# Designing a helical minibinder against a GFA family protein

The target is a GFA family protein from Gammaproteobacteria, and the site considered here poses a problem of mixed chemistry. Its strands present greasy side chains (Ile63, Leu67, Phe75, Trp89) beside charged ones (Arg65, Arg72, Glu73), while the neighboring loops add Lys60, Arg94, Arg99 and the acidic Glu51. Between them run glycines 90 to 92, which have no side chains to grip and offer mainly their backbone. A binder must therefore satisfy positive charge, cover nonpolar surface and find something to hold along a bare stretch of chain. The binder is a minibinder of 73 residues, built from helices.

Target sequence: MSIDAGQEGGCQCGAIRFRLLREPVALYACHCQDCQKQSSSAFGISMWVAEDGIEFTGEKPSIFRALGSSGREKFGAFCSGCGTRLYHWGGGIRMGKSRTLSVKAGTLDDTSNIMPTSHIWTRSAQPWLKPLLDIGLCYAAGPESGEALMAQWRQAVTAGAKP

Starting binder sequence: QSEEDRLYDLIDQNVMEVESEFLKRGYTDDDFDRGYREHREADRARRRGRRRGSGRLSPEAYDIYRKIIRDIQ

Predicted starting complex, target first:
């Protein structure tokens, strides 16, 4: 259930590596159409990590830019060698003085403990996912707040293994 | 390859740090977004070769970016 400090990850080819210095403060699945395109799949899973809570080594990622729904710049980091999307940021979201990174949870080396505690933008979700979404905490569009996503993650981690 | 060409590439390669430096200098998120859009437009014009008029960073923007990139090193 938990994702602990010290866990490592990286891109598919290994050129970009990271190590978590602190545990993520949120973990959720986004079903919006942009996340479907960016994952080439049903949804993207993001874990929120403070910029000073993660350490990157190896090659520096390539950056792409997109406009977020608020009209603010969003930036995504990916490996140009293998295409792996590693994280994104933008829109001024911060944890204290530290910038919040949305790290793609599938880039962890050990993905066995990834269980999103919230699902957002479910109005765009692929219909075959309905059984999964019926038992999870869902938002038809964006979450009530970032604090709400963090609270759901904290509760799930404390409880040990709830879906 | 000119110093100017390298600057445009370095801005994109270091956008995370460039954003941080903008905010430290008292610029807003909106200021950064506008400046970055201006940079992208200028870089596209550069890649297509020289063009008249728009498609260049203002002297002020160029100077700001140049100093930031030098400090990021």
């Amino acid at each position: 259930m938990s994702i602990d400090a010290g866990q490592e990850g990286g891109c598919q080819c290994g050129a970009i590596r990271f190590r978590l210095l602190r545990e993520p403060v949120a973990l959720y699945a986004c079903h919006c159409q942009d996340c479907q395109k960016q994952s080439s799949s049903a949804f993207g899973i993001s874990m929120w990590v403070a910029e000073d809570g993660i350490e990157f080594t190896g090659e520096k990622p390539s950056i792409f830019r997109a406009l977020g729904s608020s009209g603010r710049e969003k930036f995504g980091a990916f490996c140009s060698g293998c295409g792996t999307r590693l994280y994104h940021w933008g829109g001024g979201i911060r944890m204290g003085k530290s910038r919040t990174l949305s790290v793609k949870a599938g880039t962890l080396d050990d993905t066995s403990n990834i269980m999103p505690t919230s699902h957002i933008w479910t109005r765009s979700a692929q219909p075959w996912l309905k059984p999964l979404l019926d038992i999870g905490l869902c938002y038809a569009a964006g979450p009530e707040s970032g604090e709400a996503l963090m609270a759901q993650w904290r509760q799930a981690v404390t409880a040990g293994a709830k879906p | 390859q000119s110093e100017e060409d390298r600057l445009y590439d370095l801005i994109d390669q270091n956008v995370m740090e460039v954003e941080s430096e903008f905010l430290k200098r008292g610029y807003t998120d909106d200021d950064f977004d506008r400046g970055y859009r201006e940079h992208r437009e200028a870089d596209r014009a550069r890649r297509r070769g020289r063009r008249r008029g728009s498609g260049r960073l203002s002297p002020e923007a160029y100077d700001i970016y140049r100093k930031i990139i030098r400090d990021i090193q």

Structures and outcomes alike are computed, not measured: each effect reported below rests on how a structure prediction model scores the interface.

The model does not place the starting design on the target with confidence. Until a trial states otherwise, the contacts of the old and new residues are therefore unknown.

## 1. Trial 1: Glu17, Asp29, Asp30 and Arg40

Four substitutions come together: lysine in place of Glu17 on helix 2, and glutamine in place of Asp29, glutamate in place of Asp30 and methionine in place of Arg40, all on helix 3. The old residues have no reliable contacts to report.

Computationally, the binder carrying these substitutions binds unfavorably compared with the best design so far, which remains the starting design. The new placement is no clearer. The set removes negative charge at two positions, which may suit a site rich in arginine poorly, but no single substitution can be blamed.

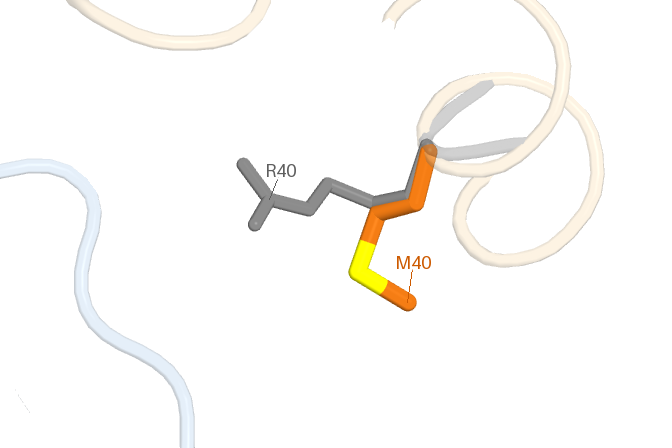
Arg40 to methionine in the binder, with the old side chain gray, the new one orange and target residues in blue where present; the old binder is laid onto the new pose, and no target residue is close enough to be drawn. Only one of the repeated predictions is pictured each time, with dashes for its possible hydrogen bonds; a bond that most other predictions lack is treated as absent in the text.

## 2. Trial 2: Glu19, Asp29, Asp33 and Arg37

Aspartate replaces Glu19 on helix 2. On helix 3, asparagine replaces both Asp29 and Asp33, and glycine replaces Arg37. The roles of the old side chains remain unresolved.

Against the target, this variant is predicted to perform worse than the best design so far, and the starting design is kept. No dependable contacts emerge. Glycine tends to loosen a helix, which may contribute, though the four effects cannot be separated.

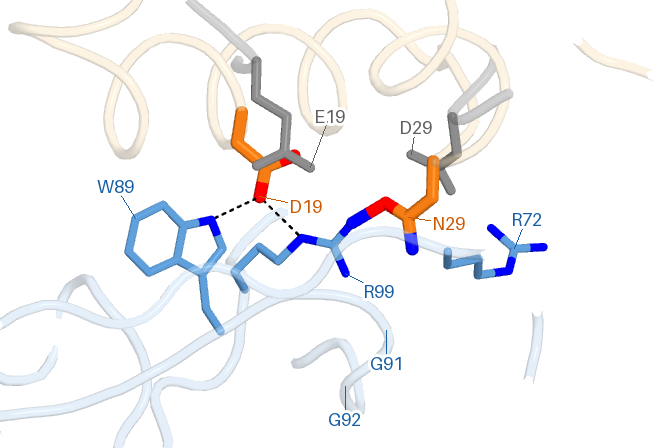
Glu19 to aspartate and Asp29 to asparagine in the binder, near target residues Arg72, Trp89, Gly91, Gly92 and Arg99.

## 3. Trial 3: Met16, Glu17, Leu23 and Asp33

Helix 2 receives tyrosine in place of Met16, alanine in place of Glu17 and methionine in place of Leu23. On helix 3, glutamate replaces Asp33, keeping the charge on a longer side chain. What the old residues touch is still uncertain.

In this model, the combination appears to leave the binder worse at binding the target. The starting design again goes forward. With no trustworthy contacts before or after, the result has no clear structural explanation.

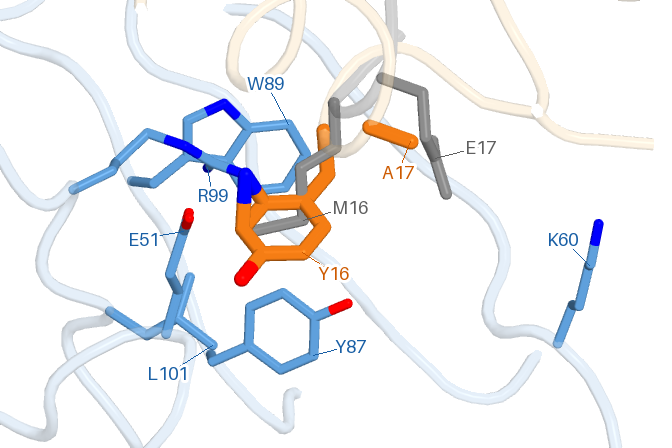
Met16 to tyrosine and Glu17 to alanine in the binder, near target residues Glu51, Lys60, Tyr87, Trp89, Arg99 and Leu101.

## 4. Trial 4: Val15

A single substitution places arginine at Val15, at the beginning of helix 2. It exchanges a compact nonpolar side chain for a long, positively charged one. Val15 has no confident contact in the starting model.

The Arg15 variant is predicted to bind the target less avidly than the best design so far, so Val15 stays. Arg15 gains no reliable partner. Because the substitution stands alone, the loss belongs to it; a likely reason is that added positive charge is unwelcome near so many target arginines.

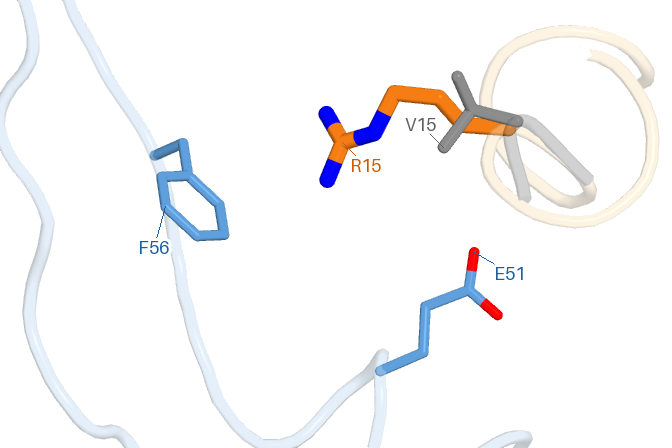
Val15 to arginine in the binder, near target residues Glu51 and Phe56, with the old binder laid onto the new pose.

## 5. Trial 5: Gln13, Met16, Glu19 and Tyr36

Glutamate replaces Gln13 at the end of helix 1, valine replaces Met16 and leucine replaces Glu19 on helix 2, and leucine replaces Tyr36 on helix 3. None of the old residues has a settled contact.

The four substitutions leave the predicted hold of the binder on the target looser than in the best design so far. The starting design is retained. The new side chains are not confidently placed either, and the contacts cannot show which change matters.

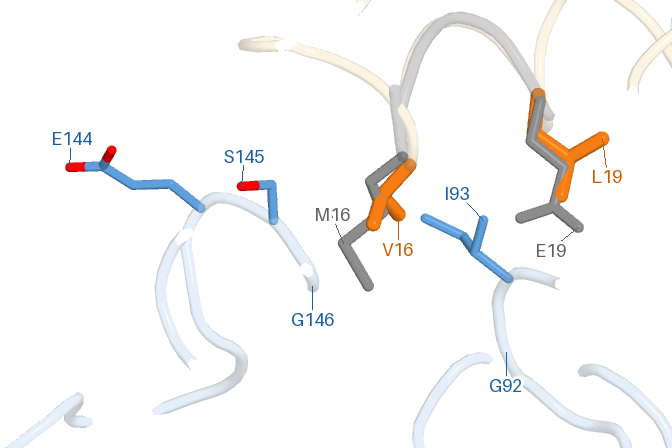
Met16 to valine and Glu19 to leucine in the binder, near target residues Gly92, Ile93, Glu144, Ser145 and Gly146, with the old binder laid onto the new pose.

## 6. Trial 6: Gln13, Val15, Leu23 and Ser54

Glutamate again replaces Gln13, now alongside proline in place of Val15, phenylalanine in place of Leu23 and arginine in place of Ser54, which sits in a loop. The old contacts are unknown.

Proline at 15 with its three companions: by prediction, a worse binder. The starting design still leads. The model offers no firm contacts for the new residues, so the result says little about proline itself.

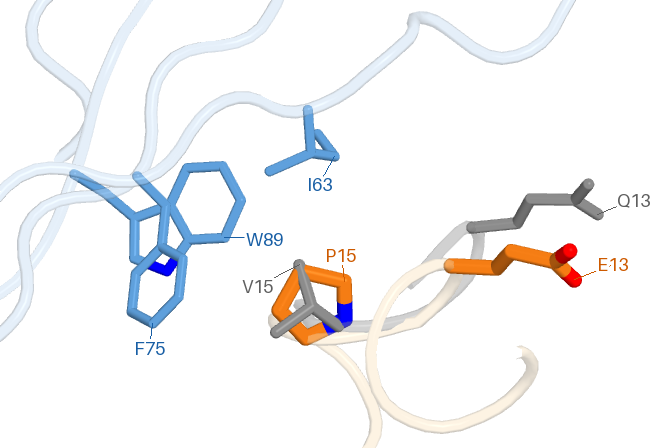
Val15 to proline and Gln13 to glutamate in the binder, near target residues Ile63, Phe75 and Trp89.

## 7. Trial 7: Asp12, Glu17, Asp33 and Tyr36

Two substitutions, glutamate in place of Asp12 on helix 1 and of Asp33 on helix 3, only lengthen an acidic side chain. The others change character: glutamine replaces Glu17 on helix 2, and lysine replaces Tyr36 on helix 3. No old contact is established.

Computationally, the binder carrying this set binds unfavorably compared with the best design so far, and the starting design is carried on. The placement stays unclear. Lysine adds positive charge against a largely basic site, a possible but unisolated cause.

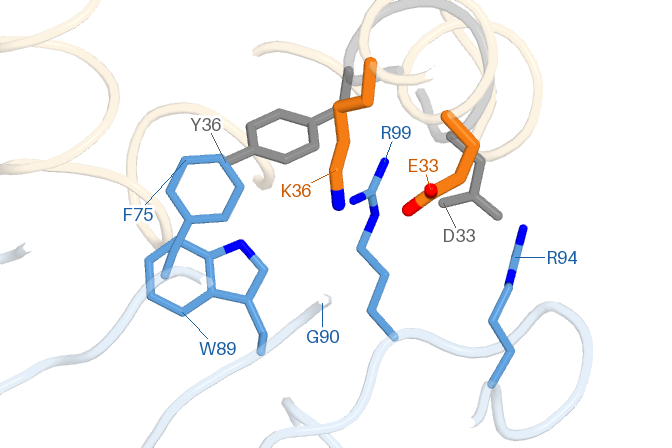
Tyr36 to lysine and Asp33 to glutamate in the binder, near target residues Phe75, Trp89, Gly90, Arg94 and Arg99, with the old binder laid onto the new pose.

## 8. Trial 8: Gln13

Lysine replaces Gln13 alone, at the end of helix 1. The old residue is polar and uncharged, with no confident contact; the new one is longer and positive.

Against the target, the Lys13 variant is predicted to perform on par with the best design so far, and the starting design is kept. No reliable contact appears. The simplest inference is that this side chain has little part in binding.

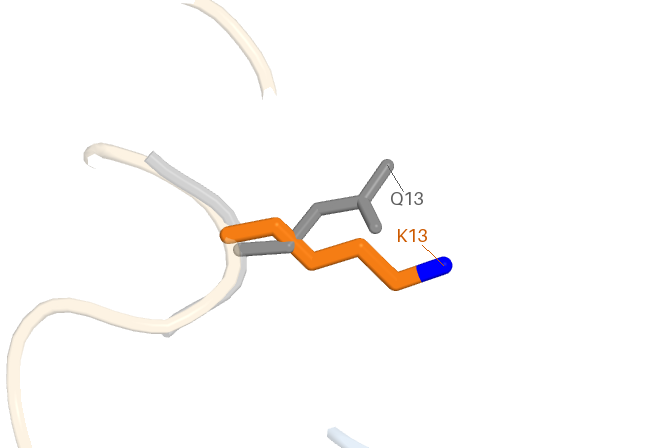
Gln13 to lysine in the binder, with no target residue close enough to be drawn.

## 9. Trial 9: Asp33

Tyrosine replaces Asp33 on helix 3, with nothing else altered. A short acidic side chain gives way to a large aromatic one that keeps a polar hydroxyl. The contacts of Asp33 are not known.

In this model, Tyr33 appears to leave the binder far better at binding the target, and this variant becomes the best design so far. The complex is now placed with confidence. Tyr33 lies against the target's Arg72, Glu73, Gly90 and Gly91, and its side chain hydrogen-bonds to the backbone of Gly91 and Gly92. A side chain both broad and polar probably suits this glycine stretch, where side-chain partners are absent.

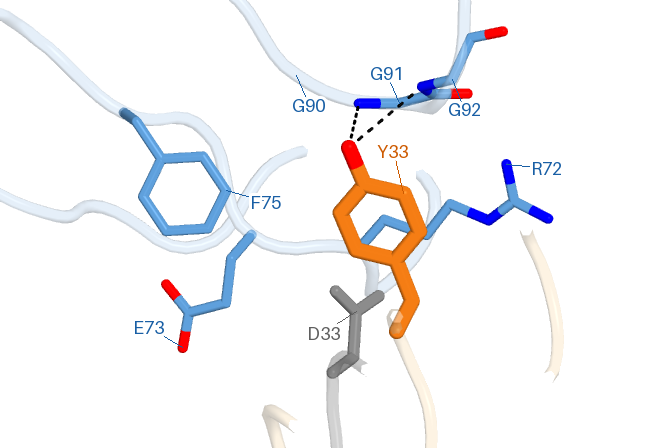
Asp33 to tyrosine in the binder, near target residues Arg72, Glu73, Phe75, Gly90, Gly91 and Gly92.

## 10. Trial 10: Val15, Leu23, Asp29 and Tyr33

Tryptophan replaces Val15, which rests on the target's Ile63, Phe75 and Trp89. Tyrosine replaces Leu23, which only grazes Arg94; glutamate replaces Asp29, which forms a salt bridge with Arg94; and arginine replaces Tyr33, with its glycine contacts.

The variant is predicted to bind the target far less avidly than the best design so far, which is unchanged. Confidence in the placement disappears, so no new contacts can be read. Arg33 would bring positive charge close to the target's Arg72, a plausible contributor among four changes.

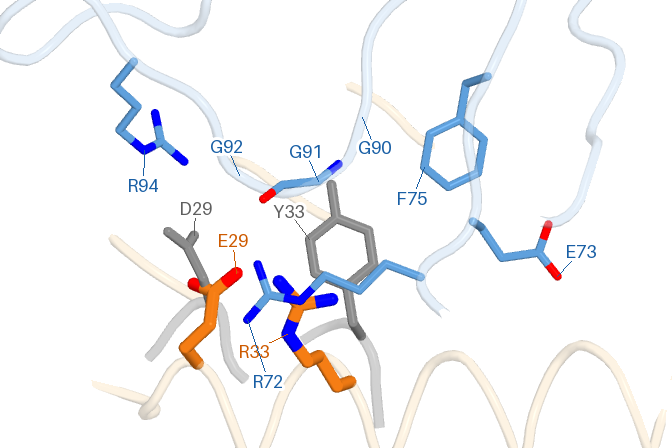
Tyr33 to arginine and Asp29 to glutamate in the binder, near target residues Arg72, Glu73, Phe75, Gly90, Gly91, Gly92 and Arg94, with the variant laid onto the earlier design's pose.

## 11. Trial 11: Asn14, Glu17, Leu23 and Tyr33

Aspartate replaces Asn14, a loop residue lightly touching the target's Lys60, and also Glu17, which forms a salt bridge with that lysine. Lysine replaces Leu23, at the edge near Arg94, and methionine replaces Tyr33.

These substitutions leave the predicted hold of the binder on the target much looser than in the best design so far, which goes forward intact. The pose is again uncertain. Methionine is nonpolar and cannot replace tyrosine's side-chain hydrogen bonds, but its share of the loss is not isolated.

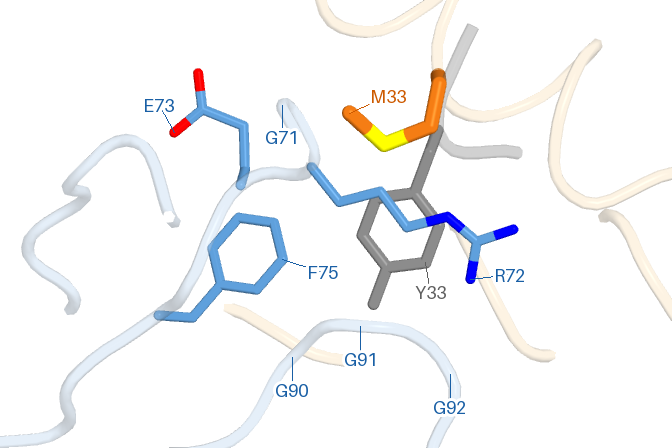
Tyr33 to methionine in the binder, near target residues Gly71, Arg72, Glu73, Phe75, Gly90, Gly91 and Gly92, with the variant laid onto the earlier design's pose.

## 12. Trial 12: Gln13, Glu19 and Tyr33

Glutamate replaces Gln13, which has only slight contact with the target's Lys60. Phenylalanine replaces Glu19, which hydrogen-bonds to Trp89 and forms salt bridges with Arg94 and Arg99. Leucine replaces Tyr33.

Phenylalanine at 19 and leucine at 33, with glutamate at 13: by prediction, a far worse binder. The best design so far stands. No confident contacts survive to be compared. Phe19 cannot pair with two arginines as glutamate does, which may explain part of the loss.

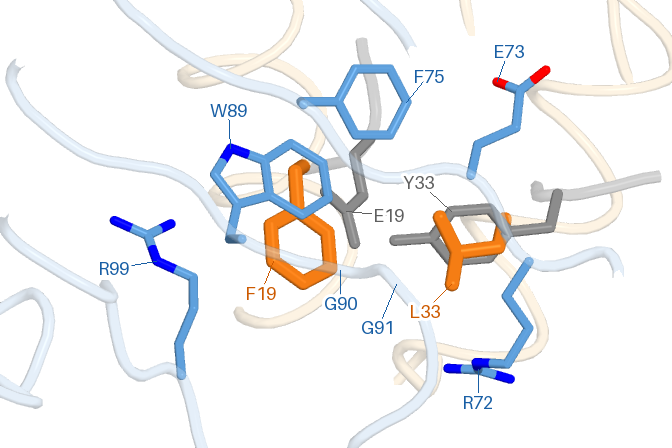
Tyr33 to leucine and Glu19 to phenylalanine in the binder, near target residues Arg72, Glu73, Phe75, Trp89, Gly90, Gly91 and Arg99.

## 13. Trial 13: Asp12, Ser20 and Asp43

Serine replaces Asp12, which lies against the target's Arg65 and forms a salt bridge with it. Aspartate replaces Ser20 on helix 2, which hydrogen-bonds to Arg99. Asparagine replaces Asp43 on helix 3, which has no lasting contact.

Computationally, the binder carrying these three substitutions binds favorably compared with the best design so far, and it takes that place. Ser12 keeps a hydrogen bond to Arg65, while the binder's Asp9 now forms a salt bridge with that arginine and the backbone of Tyr8 hydrogen-bonds to it. Asp20 forms a salt bridge with Arg99, despite lying near the like-charged Glu51. Asn43 remains without steady contact.

There are costs: Glu19 loses its hydrogen bond to Trp89, Phe32 leaves Phe75, and Tyr33 gives up its hydrogen bond to Gly92 while gaining contact with Phe75. The added charge pairing with Arg99 and Arg65 probably outweighs them, though the three substitutions are not separated.

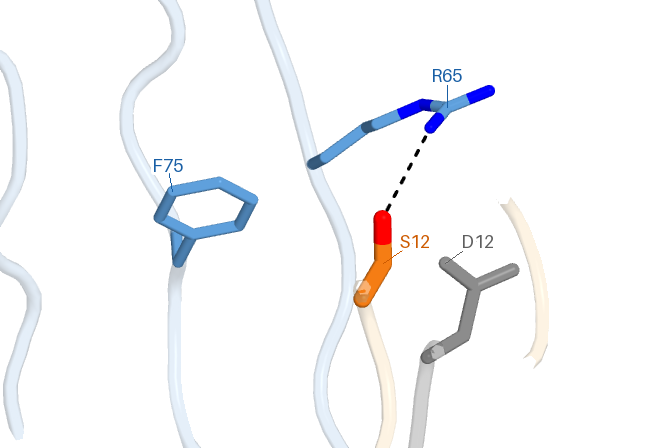
Asp12 to serine in the binder, near target residues Arg65 and Phe75.

## 14. Trial 14: Glu19, Leu23, Asp30 and Arg40

Leucine replaces Glu19, the salt-bridge partner of Arg94 and Arg99. Lysine replaces Leu23, near Arg94. Tryptophan replaces Asp30, which forms a salt bridge with Arg72. Threonine replaces Arg40, which lies against Leu67, hydrogen-bonds to the backbone of Gly71 and forms a salt bridge with Glu73.

Against the target, this variant is predicted to perform far worse than the best design so far, which is retained. The interface is no longer confidently resolved. None of the replacements at 19, 30 and 40 carries a charge, so the lost pairings are a likely joint cause.

## 15. Trial 15: Asp30, Tyr33 and Arg40

Three helix 3 residues change. Serine replaces Asp30, paired with the target's Arg72; methionine replaces Tyr33, which spans Arg72, Glu73, Phe75 and the glycines; and glutamine replaces Arg40, paired with Glu73.

In this model, the combination appears to leave the binder far worse at binding the target. The best design so far does not change. No new contacts can be trusted. Serine and glutamine are polar but uncharged, so neither can restore a salt bridge, and methionine again lacks tyrosine's hydroxyl.

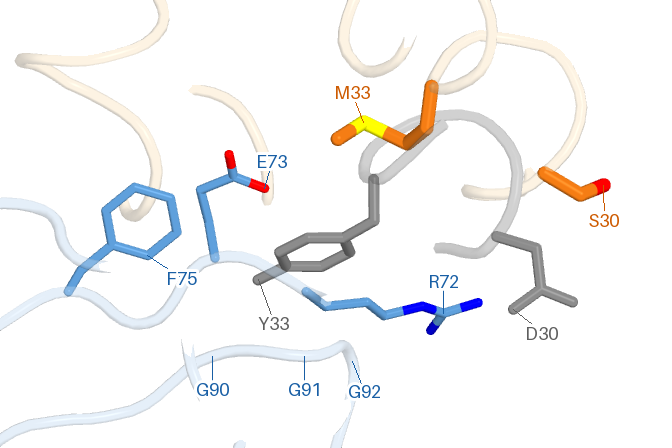
Tyr33 to methionine and Asp30 to serine in the binder, near target residues Arg72, Glu73, Phe75, Gly90, Gly91 and Gly92, with the variant laid onto the earlier design's pose.

## 16. Trial 16: Asp20, Leu23 and Tyr33

Tyrosine replaces Asp20, the partner of the target's Arg99, and phenylalanine replaces Leu23, which has little contact. Phenylalanine also replaces Tyr33, keeping the ring but removing the hydroxyl.

The variant is predicted to bind the target far less avidly than the best design so far, which again carries forward. Its placement is not confident. Phe33 cannot make the side-chain hydrogen bond to Gly91, and Tyr20 cannot form a salt bridge; either loss, or both, may matter.

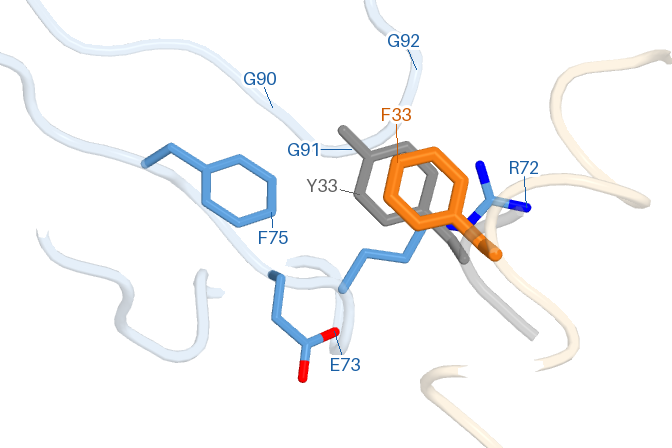
Tyr33 to phenylalanine in the binder, near target residues Arg72, Glu73, Phe75, Gly90, Gly91 and Gly92, with the variant laid onto the earlier design's pose.

## 17. Trial 17: His39

Phenylalanine replaces His39 on helix 3, as the only substitution. His39 makes slight contact with the target's Arg65.

Phe39 leaves the predicted hold of the binder on the target looser than in the best design so far, and His39 is kept. Phe39 has no steady contact. Elsewhere, Tyr8 and Ser12 now rest against Arg65, but the backbone hydrogen bond from Tyr8 is gone. Tyr33 loses its contact with Arg72 and its hydrogen bond to Gly91, and this weakening is the likeliest reason for the result.

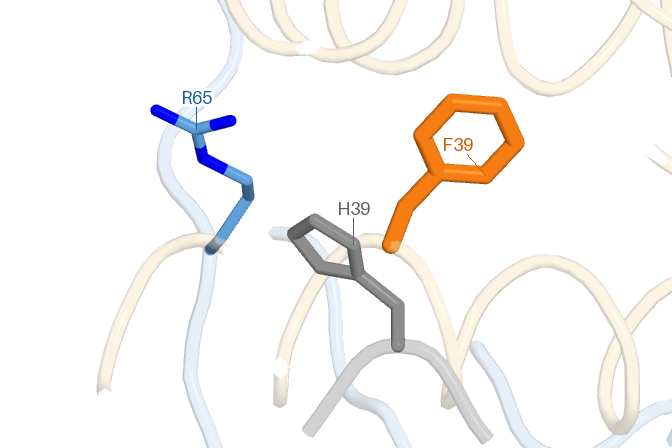
His39 to phenylalanine in the binder, near target residue Arg65.

## 18. Trial 18: Val15, Tyr36, His39 and Asn43

Proline replaces Val15, which covers the target's Phe75 and Trp89. Methionine replaces Tyr36, which lies against Arg65, Glu73 and Phe75. Phenylalanine replaces His39, and glutamate replaces Asn43, which touches nothing steadily.

Proline at 15, methionine at 36, phenylalanine at 39 and glutamate at 43: by prediction, a better binder, and the new best design so far. Pro15 covers Ile63 as well as Phe75 and Trp89. Met36 keeps Glu73 and Phe75 but leaves Arg65, while Phe39 and Glu43 have no steady contact. Tyr8 exchanges its backbone hydrogen bond for side-chain ones to Arg65 and Glu73, and also rests on Arg65. The broader nonpolar cover and the new Tyr8 bonds may explain the gain, but credit cannot be divided.

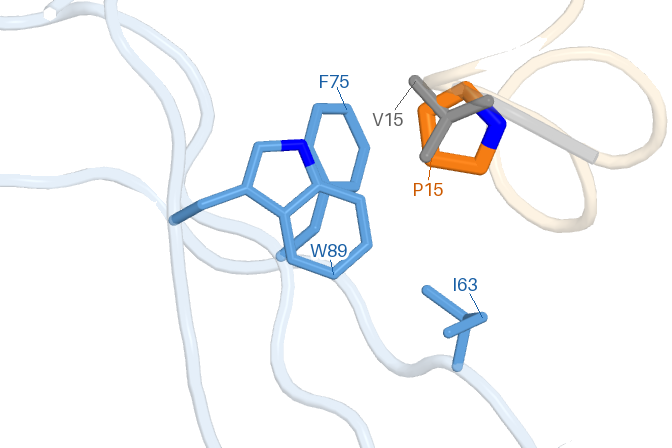
Val15 to proline in the binder, near target residues Ile63, Phe75 and Trp89.

## 19. Trial 19: Tyr8, Met16, Leu23 and Asp29

Valine replaces Tyr8, bound to the target's Arg65 and Glu73. Phenylalanine replaces Met16, which lies against Trp89 and Arg99 and whose backbone hydrogen-bonds to Arg99. Tyrosine replaces Leu23, near Arg94, and serine replaces Asp29, which touches Gly92 and forms a salt bridge with Arg94.

Computationally, the binder carrying these substitutions binds far less favorably than the best design so far, which is kept. The new side chains have no dependable positions. Val8 cannot hydrogen-bond through its side chain and Ser29 has no charge for Arg94, so both may contribute.

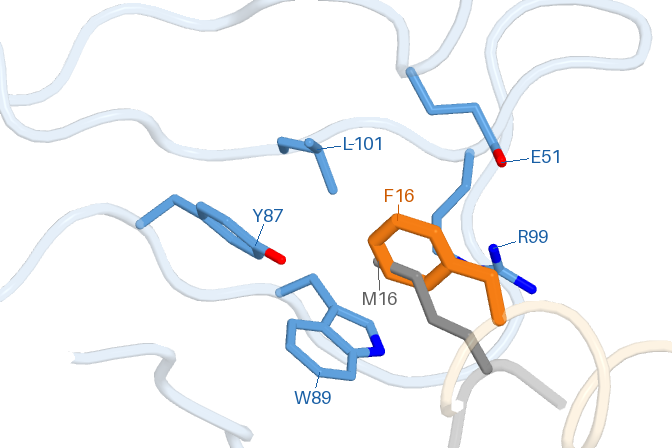
Met16 to phenylalanine in the binder, near target residues Glu51, Tyr87, Trp89, Arg99 and Leu101.

## The overall best design

The overall best is the design from Trial 18, predicted to bind far better than the starting design and placed on the target with confidence. It differs from the start at positions 12, 15, 20, 33, 36, 39 and 43.

Final binder sequence: QSEEDRLYDLISQNPMEVEDEFLKRGYTDDDFYRGMREFREAERARRRGRRRGSGRLSPEAYDIYRKIIRDIQ

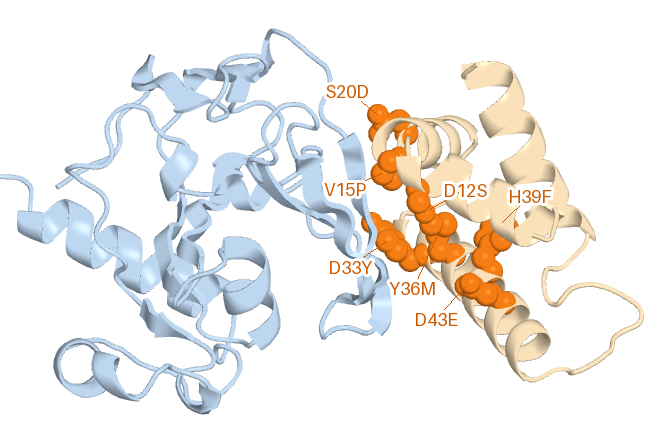
The whole final complex, with the target pale blue, the binder pale orange and the side chains that differ from the start shown as orange spheres.

## What this target wants from a binder

The predictions favor tyrosine at binder position 33 above all. Its introduction alone brings a large gain, and every later set that replaces it, with arginine, methionine, leucine or phenylalanine, fares far worse. Those sets contain other changes, so the size of each effect is uncertain, but the pattern favors an aromatic ring with a polar group beside the target's glycines 90 to 92.

Around this anchor, the modelled interface relies on acidic side chains facing basic ones: Glu17 toward Lys60, Glu19 toward Arg94 and Arg99, Asp20 toward Arg99, Asp29 toward Arg94, Asp30 toward Arg72, and Asp9 toward Arg65. Arg40 answers the acidic Glu73. Replacements at 17, 19, 29, 30 and 40 appear only in losing combinations, some of which preserve the charge, so keeping the original residues is the cautious choice.

Position 15 needs a compact nonpolar side chain over Ile63, Phe75 and Trp89. Arginine alone is unfavorable there; proline belongs to one losing set and one winning set, so its value depends on context or companions. Met16 and Met36 add nonpolar cover, and Tyr8 and Ser12 offer polar groups to Arg65.

Position 13 tolerates lysine in the starting design. Position 39 demands more care: phenylalanine alone is unfavorable, yet it is present in the overall best design. The predictions advise against placing positive charge at position 15, giving up the acidic partners of the target's arginines, or trading Tyr33 for a side chain that offers only bulk or only charge.